The starting design was a 113-residue nanobody (VHH), set with all three CDR loops against a DUF2622 domain-containing protein from Pseudomonas, possibly a single domain of it.

Target sequence: MALYLVRVELFNANGDDYTELHDQLEARGLYRKIRADGGGVYDMPSGTYFGESELSTIRLQEWVSGVADPHSHPKAASVFVAQVGDWQSFLHRS

Starting design: QVQLVESGGGLVQPGRSLRLSCAASGYIFKYARMAWYRQAPGKQRELVASIYGDGDTNYADSVKGRFTISRDNGKNTVYLQMNSLKPEDTAVYYCNVPFWNYWGQGTQVTVSS

Here is the predicted structure of the unmutated complex.
């Protein structure tokens, strides 16, 4: 298991597309929220996901693109995947 | 607040079955990966089974073929069907959301003649 940050941008998508994308990514452990060390839950920035995956960075990007592209027209979704080591944030409580 | 409540534990004879339930409340866990852990007296807590929001599962070797994890996302509930129970399955069983580190209170399962 490795920790990942994933950013997705859809083109010409509606609210249902975003809701469906969020649910699909959450079902495989990529969340629009994070847990702070003190136990609070915080919102990631728009279109940004955080979570664990057993996939490599390349395989995770391919999988996320496969899930996101049907929601994006006429351009395929923009997808950025980075494996996370050290991170810091200022985020708002969920 | 997030809350996990286990039920369905009890005392059963070897070879019998039990079904555990875990009711989850909290808006952020609709599709989160869920798990069952168990802890026998004097032993470390161990993973029994896990299930992704899409229904994909994983099992400890000691329970493969006997236990089945399942979920009903509409009810925010995760189940553990435990068949062919053995005395070695005696433990407190905990429902858990691994990434978010939320735990239920546990339910006792005792398998004894």
């Amino acid at each position: 298991m490795a920790l990942y940050l994933v950013r997705v941008e859809l083109f010409n998508a509606n609210g249902d597309d975003y809701t469906e994308l969020h649910d699909q990514l959450e079902a495989r452990g990529l969340y629009r929220k994070i847990r702070a060390d003190g136990g609070g839950v915080y919102d990631m920035p728009s279109g940004t996901y955080f979570g664990e995956s057993e996939l490599s960075t390349i395989r995770l990007q391919e999988w996320v693109s496969g899930v996101a592209d049907p929601h994006s027209h006429p351009k395929a979704a923009s997808v950025f995947v980075a494996q996370v080591g050290d991170w810091q944030s200022f985020l708002h409580r969920s | 607040q997030v809350q996990l409540v286990e039920s369905g534990g009890g005392l059963v004879q070897p070879g019998r079955s039990l079904r555990l339930s875990c009711a989850a409340s909290g808006y952020i866990f609709k599709y989160a990966r869920m798990a069952w852990y168990r802890q026998a007296p004097g032993k470390q807590r161990e993973l029994v089974a896990s299930i992704y929001g899409d229904g994909d599962t994983n099992y400890a070797d000691s329970v493969k073929g006997r236990f089945t994890i399942s979920r009903d996302n509409g009810k925010n509930t995760v189940y553990l069907q435990m068949n062919s129970l053995k005395p070695e399955d005696t433990a407190v069983y905990y429902c858990n959301v691994p990434f978010w580190n939320y735990w239920g209170q546990g339910t006792q399962v005792t398998v004894s003649s």

The structures and the changes in binding described here were predicted, not measured. Numbering runs sequentially along each chain, with no antibody scheme.

In CDR1, the binder's Y31 lay along a target helix, I28 met the target's K33, and A32 touched the target's own Y31. In CDR2, Y52, D54 and D56 surrounded the target's R28, with Y52 also hydrogen-bonding to the target's E54. From CDR3, F99 and W100 covered the target's Y31 and neighbouring strands.

Trial 1 substituted R to P at position 33 in CDR1, where the arginine only grazed the target's M1, Y31 and E52. The predicted outlook for binding improved. Proline settled against the target's A27 and G29, and the binder's D56 drew snug against the target's R28. A compact, rigid ring probably suited this shallow helix end better than a long, charged chain. This became the working design.

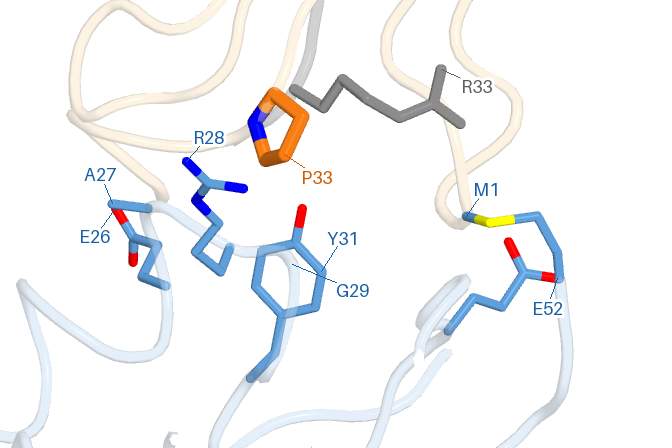
R to P at position 33 near the target's A27, G29 and E52, with the old side chain gray, the new one orange and target residues blue. Here and below, any dashes link polar atoms that lie close in one sampled model; the text goes by what most predictions agree on, which may be fewer bonds.

Trial 2 combined Y to N at position 52 with D to L at position 56. Both old residues leaned on the target's R28, the aspartate forming a salt bridge. Modelling suggested much poorer binding. The variant could not be placed reliably, perhaps because R28 lost an aromatic face and a countercharge together.

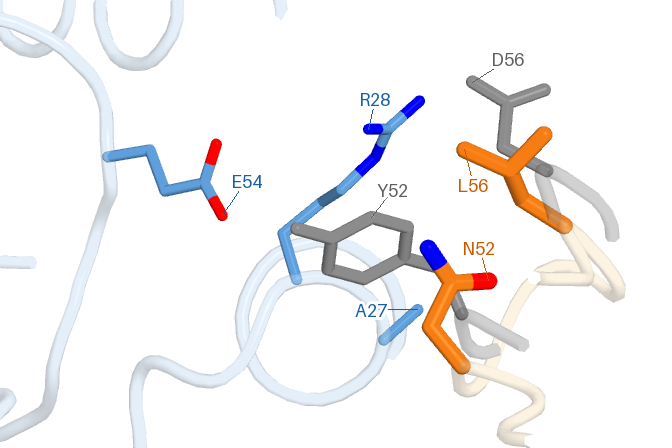
Y to N at position 52 and D to L at position 56, with the target's A27, R28 and E54.

Trial 3 made Y to K at position 31 and W to E at position 100. The tyrosine lay over the target's D23, E26 and A27, while the tryptophan spanned its Y31, K33, I34, R35 and V41. The pair was predicted to be severely detrimental. No dependable complex emerged. Both new charges complemented nearby target residues, but burying them may have cost more than pairing repaid.

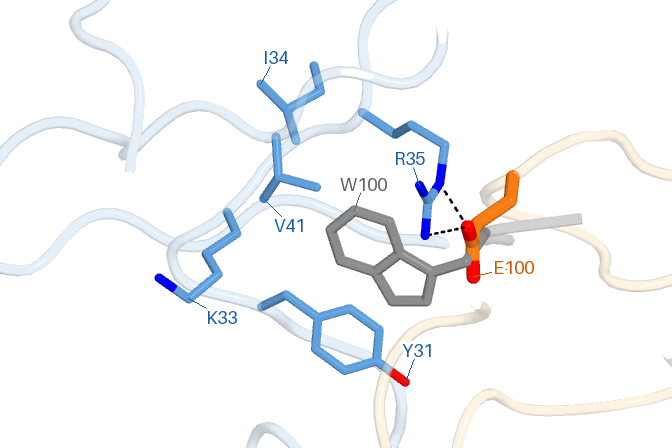
W to E at position 100, with the target's Y31, K33, I34, R35 and V41.

Trial 4 took F to K at position 29 and K to R at position 30. The phenylalanine touched the target's E26, and the lysine shared a backbone hydrogen bond with it. Set against the working design, this was a far weaker predicted binder. Its position was uncertain. Losing the ring seemed the likelier cause, though the substitutions were not separated.

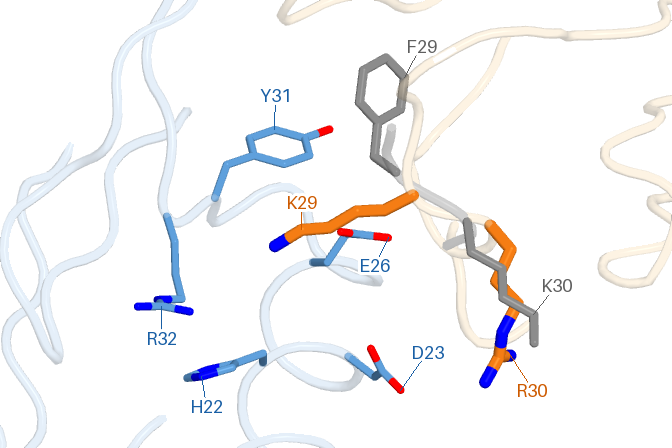
F to K at position 29 and K to R at position 30, laid onto the earlier pose near the target's D23, E26 and Y31.

Trial 5 paired K to L at position 30, that same partner of the target's E26, with A to E at position 32, which touched the target's Y31. The computed outlook was strongly negative. No convincing arrangement was found. Glutamate may have been too large for the alanine's space and uncomfortable near the target's E26.

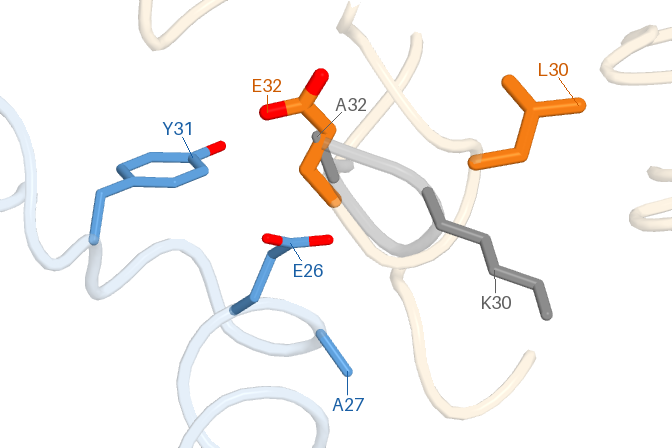
K to L at position 30 and A to E at position 32, laid onto the earlier pose beside the target's E26, A27 and Y31.

Trial 6 made P to R at position 33, beside the target's A27 and G29, and W to L at position 100, over its K33 to R35 strand. The calculation pointed to much poorer binding. The docking became unreliable, and this pair alone could not show which substitution was responsible.

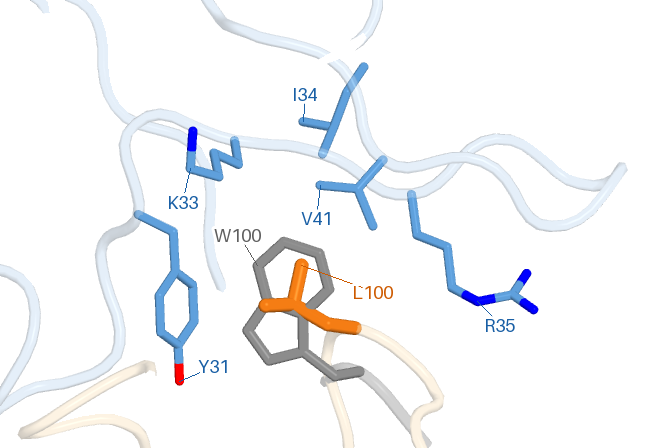
W to L at position 100, with the target's Y31, K33, I34, R35 and V41.

Trial 7 tried P to F at position 33, again by the target's A27 and G29, with F to E at position 99, whose ring rested on the target's Y31, F50, G51 and E52. Together they were predicted to harm binding greatly. No placement was credible. Plausibly, phenylalanine crowded the helix end, or glutamate fared badly on an aromatic patch bordered by an acid.

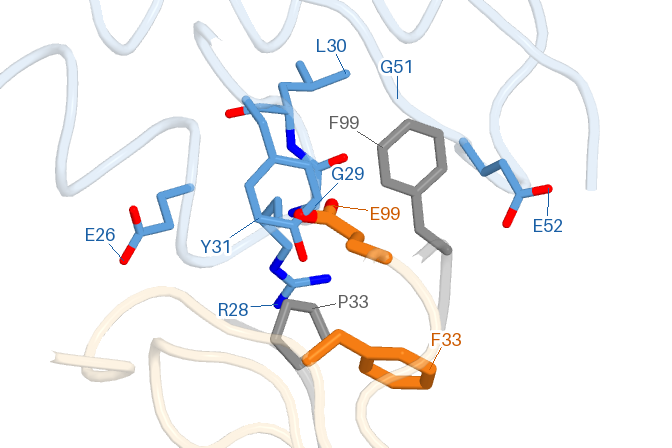
P to F at position 33 and F to E at position 99, laid onto the earlier pose near the target's G29, Y31 and E52.

Trial 8 introduced Y to R at position 52, against the target's R28, and F to R at position 99, on that same patch. The variant was expected to bind far more weakly than the working design. It found no settled orientation. One arginine may have repelled R28, while the other probably replaced the flat, nonpolar ring poorly.

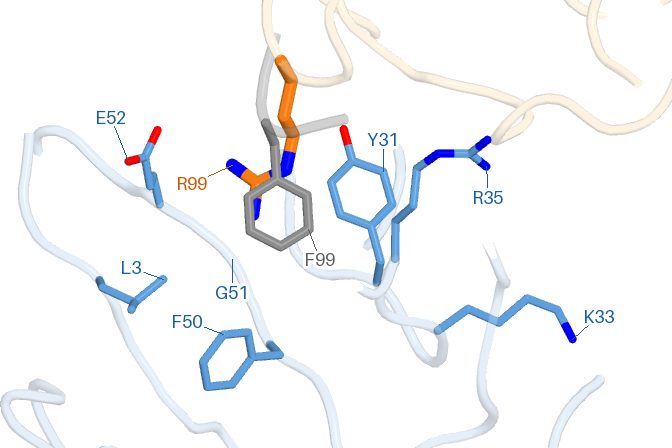
F to R at position 99, with the target's L3, Y31, F50, G51 and E52.

Trial 9 made just F to I at position 29, next to the target's E26. Predicted binding fell sharply. The complex was left undefined. Since isoleucine is also hydrophobic, the ring's shape apparently mattered, perhaps for supporting CDR1.

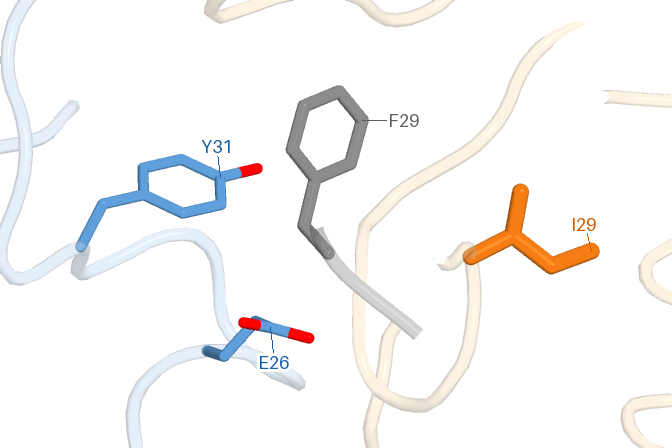
F to I at position 29, laid onto the earlier pose with the target's E26 and Y31.

Trial 10 combined A to Y at position 32, against the target's Y31, with D to Y at position 54, which formed a salt bridge with the target's R28. Modelling suggested a large loss of binding. The nanobody had no clear seat. Crowding at 32 or the missing charge at 54 could each explain that.

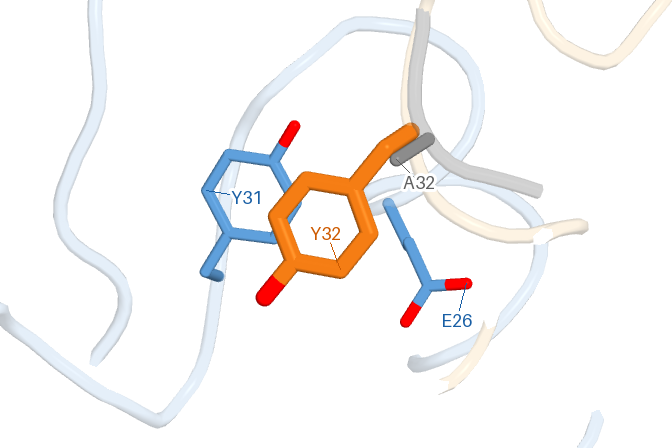
A to Y at position 32, laid onto the earlier pose with the target's E26 and Y31.

Trial 11 made P to A at position 33 and G to F at position 53. Both old residues met the target's A27, the glycine through a hydrogen bond between backbones. In this binder, the pair was predicted to be highly unfavourable. No trustworthy complex resulted. Alanine lacks proline's stiffness, and phenylalanine may have prevented the backbones from approaching.

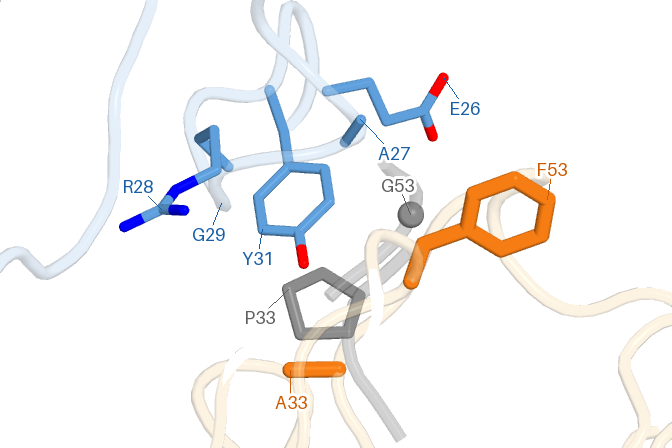
P to A at position 33 and G to F at position 53, near the target's A27, R28 and G29.

Trial 12 paired Y to N at position 31, on the target helix, with N to R at position 101, which brushed the target's R35. Against the working design, it was a much weaker modelled binder. Its placement was doubtful. Asparagine probably covered too little helix, and arginine may have repelled R35.

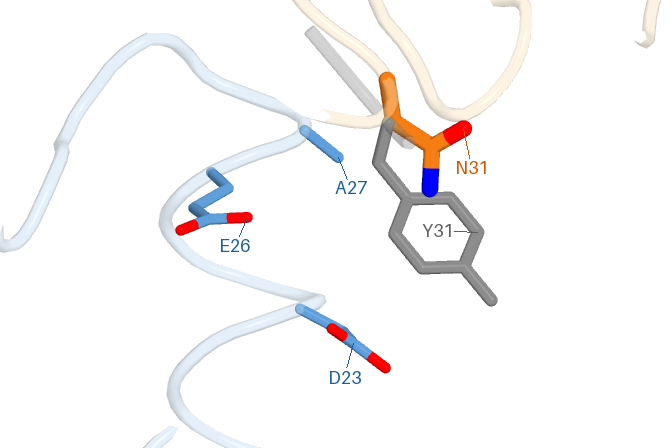
Y to N at position 31, with the target's D23, E26 and A27.

Trial 13 made T to A at position 57, a CDR2 residue without lasting target contact, and W to L at position 100, where the indole spread from the target's Y31 to V41. The predicted outlook was positive. Alanine stayed clear of the target. Leucine touched less than tryptophan but kept the contact with the target's Y31 and the backbone hydrogen bond to its R35. The binder's N101 gained a backbone hydrogen bond to R35, and F99 reached the target's L3. A smaller hydrophobic residue may have let CDR3 settle closer, though neither substitution was tested alone. Both entered the working design.

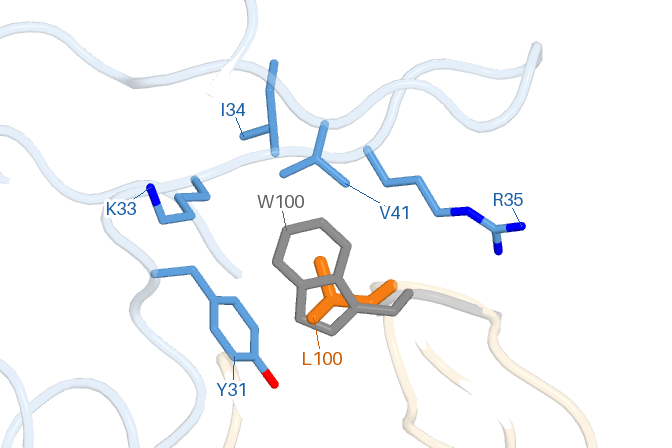
W to L at position 100 beside the target's Y31, K33, I34, R35 and V41.

Trial 14 substituted G to P at position 53, the backbone partner of the target's A27. The calculation indicated far poorer binding. No firm pose remained. Proline has no amide hydrogen and restricts the backbone, so this turn probably depended on glycine's small size and freedom.

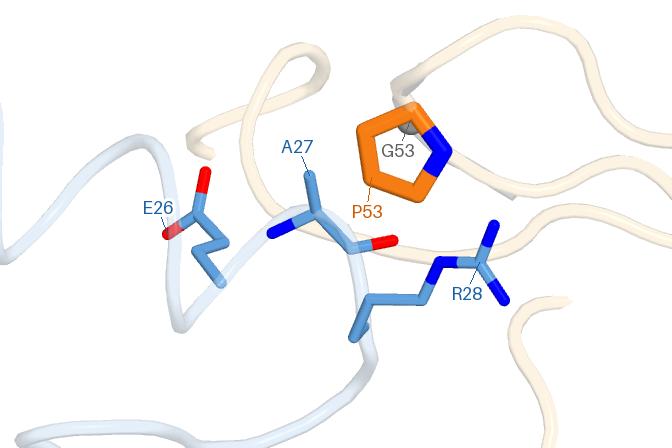
G to P at position 53, laid onto the earlier pose with the target's E26, A27 and R28.

Trial 15 made only P to R at position 33, where proline nestled against the target's A27 and G29. This was predicted to be very damaging. Arginine formed a salt bridge with the target's E52 and a backbone hydrogen bond with its Y31. However, the binder's L100 left that tyrosine, and N101 and Y102 lost hold of the target's R35. The new charge pair apparently came at the price of displacing CDR3.

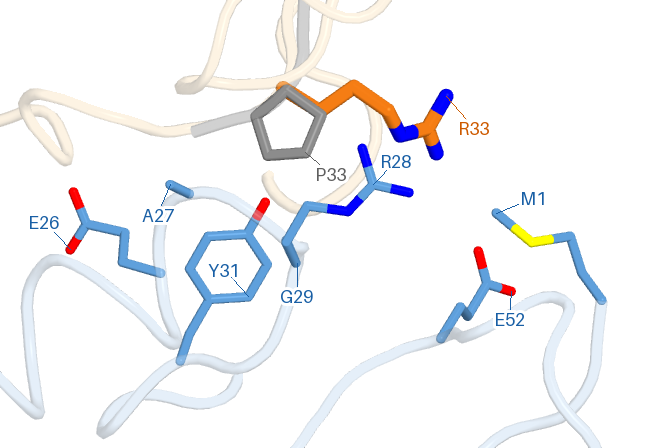
P to R at position 33, with the target's A27, G29, Y31 and E52.

Trial 16 combined Y to L at position 31, over the target's D23, E26 and A27, with P to R at position 33, by its A27 and G29. The variant's expected binding was far below the working design's. Leucine preserved the tyrosine's contacts, and arginine made the backbone hydrogen bond with the target's Y31, but the binder's F99, L100 and N101 each lost an interaction. Arginine alone had caused similar damage, so leucine could not be judged.

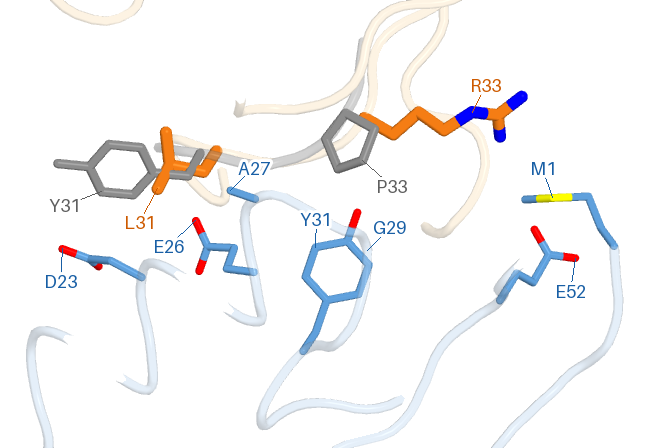
Y to L at position 31 and P to R at position 33, near the target's D23, E26, A27 and Y31.

Trial 17 made F to Y at position 29, which by then rested against the target's Y31 and K33, and N to Q at position 101, which shared a backbone hydrogen bond with its R35. The computed outlook for binding was favourable. Both residues kept those contacts, and tyrosine added a hydrogen bond to the backbone of K33. Retaining the ring while adding a hydroxyl was the plausible benefit, though glutamine may have contributed. Both were carried forward.

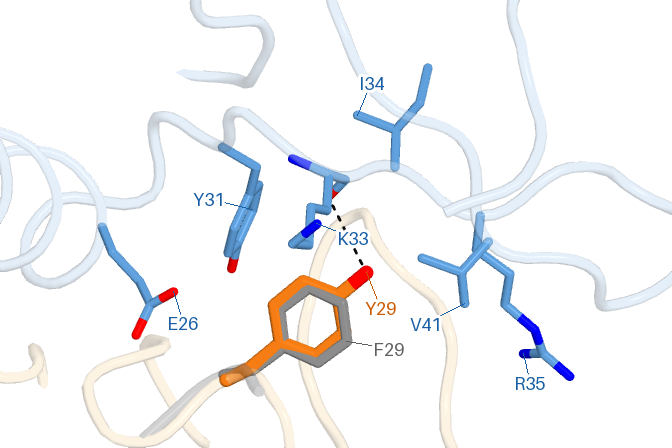
F to Y at position 29, with the target's E26, Y31 and K33.

Trial 18 paired Y to K at position 31, on the target helix, with P to R at position 33, at that helix's end. Modelling suggested much poorer binding. The complex could not be resolved with confidence. Arginine may have been enough to explain this, and lysine beside the target's D23 and E26 brought no rescue.

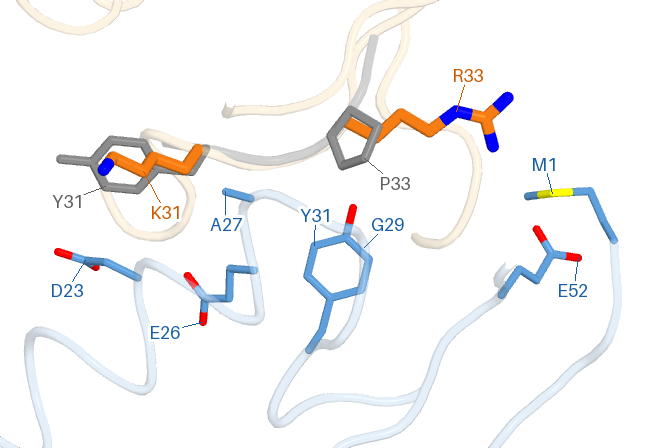
Y to K at position 31 and P to R at position 33, near the target's D23, E26, A27 and G29.

The best design came from trial 17 and carried Y29, P33, A57, L100 and Q101. It had a confidently modelled interface and was predicted to bind far better than the start.

Final design: QVQLVESGGGLVQPGRSLRLSCAASGYIYKYAPMAWYRQAPGKQRELVASIYGDGDANYADSVKGRFTISRDNGKNTVYLQMNSLKPEDTAVYYCNVPFLQYWGQGTQVTVSS

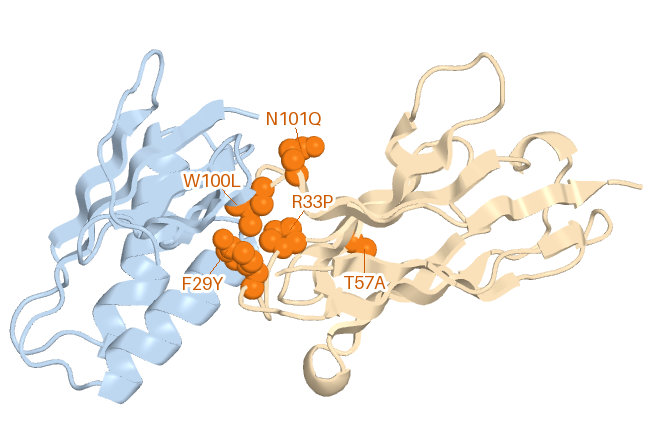
The final complex, with the target pale blue, the binder pale orange and side chains that differ from the start as orange spheres.

For this target, the predictions favoured close fit and backbone hydrogen bonds over added charge. In CDR1, they preferred an aromatic ring at 29, with tyrosine reaching the backbone of the target's K33, and proline at 33 against the helix end. In CDR2, they favoured glycine at 53 beside the target's A27. In CDR3, the best model used phenylalanine at 99 on the patch around the target's Y31 and F50, leucine at 100, and a neutral amide at 101 beside the target's R35.

The binder's K30, Y31 and small A32, along with Y52, D54 and D56 around the target's R28, also looked worth keeping, though they were changed only in pairs. The clearest things to avoid were arginine at 33, isoleucine at 29 and proline at 53. Less certainly, the predictions argued against bulk at 32 or 53 and against charged replacements at 29, 31, 99, 100 or 101, even where an opposite charge lay nearby on the target.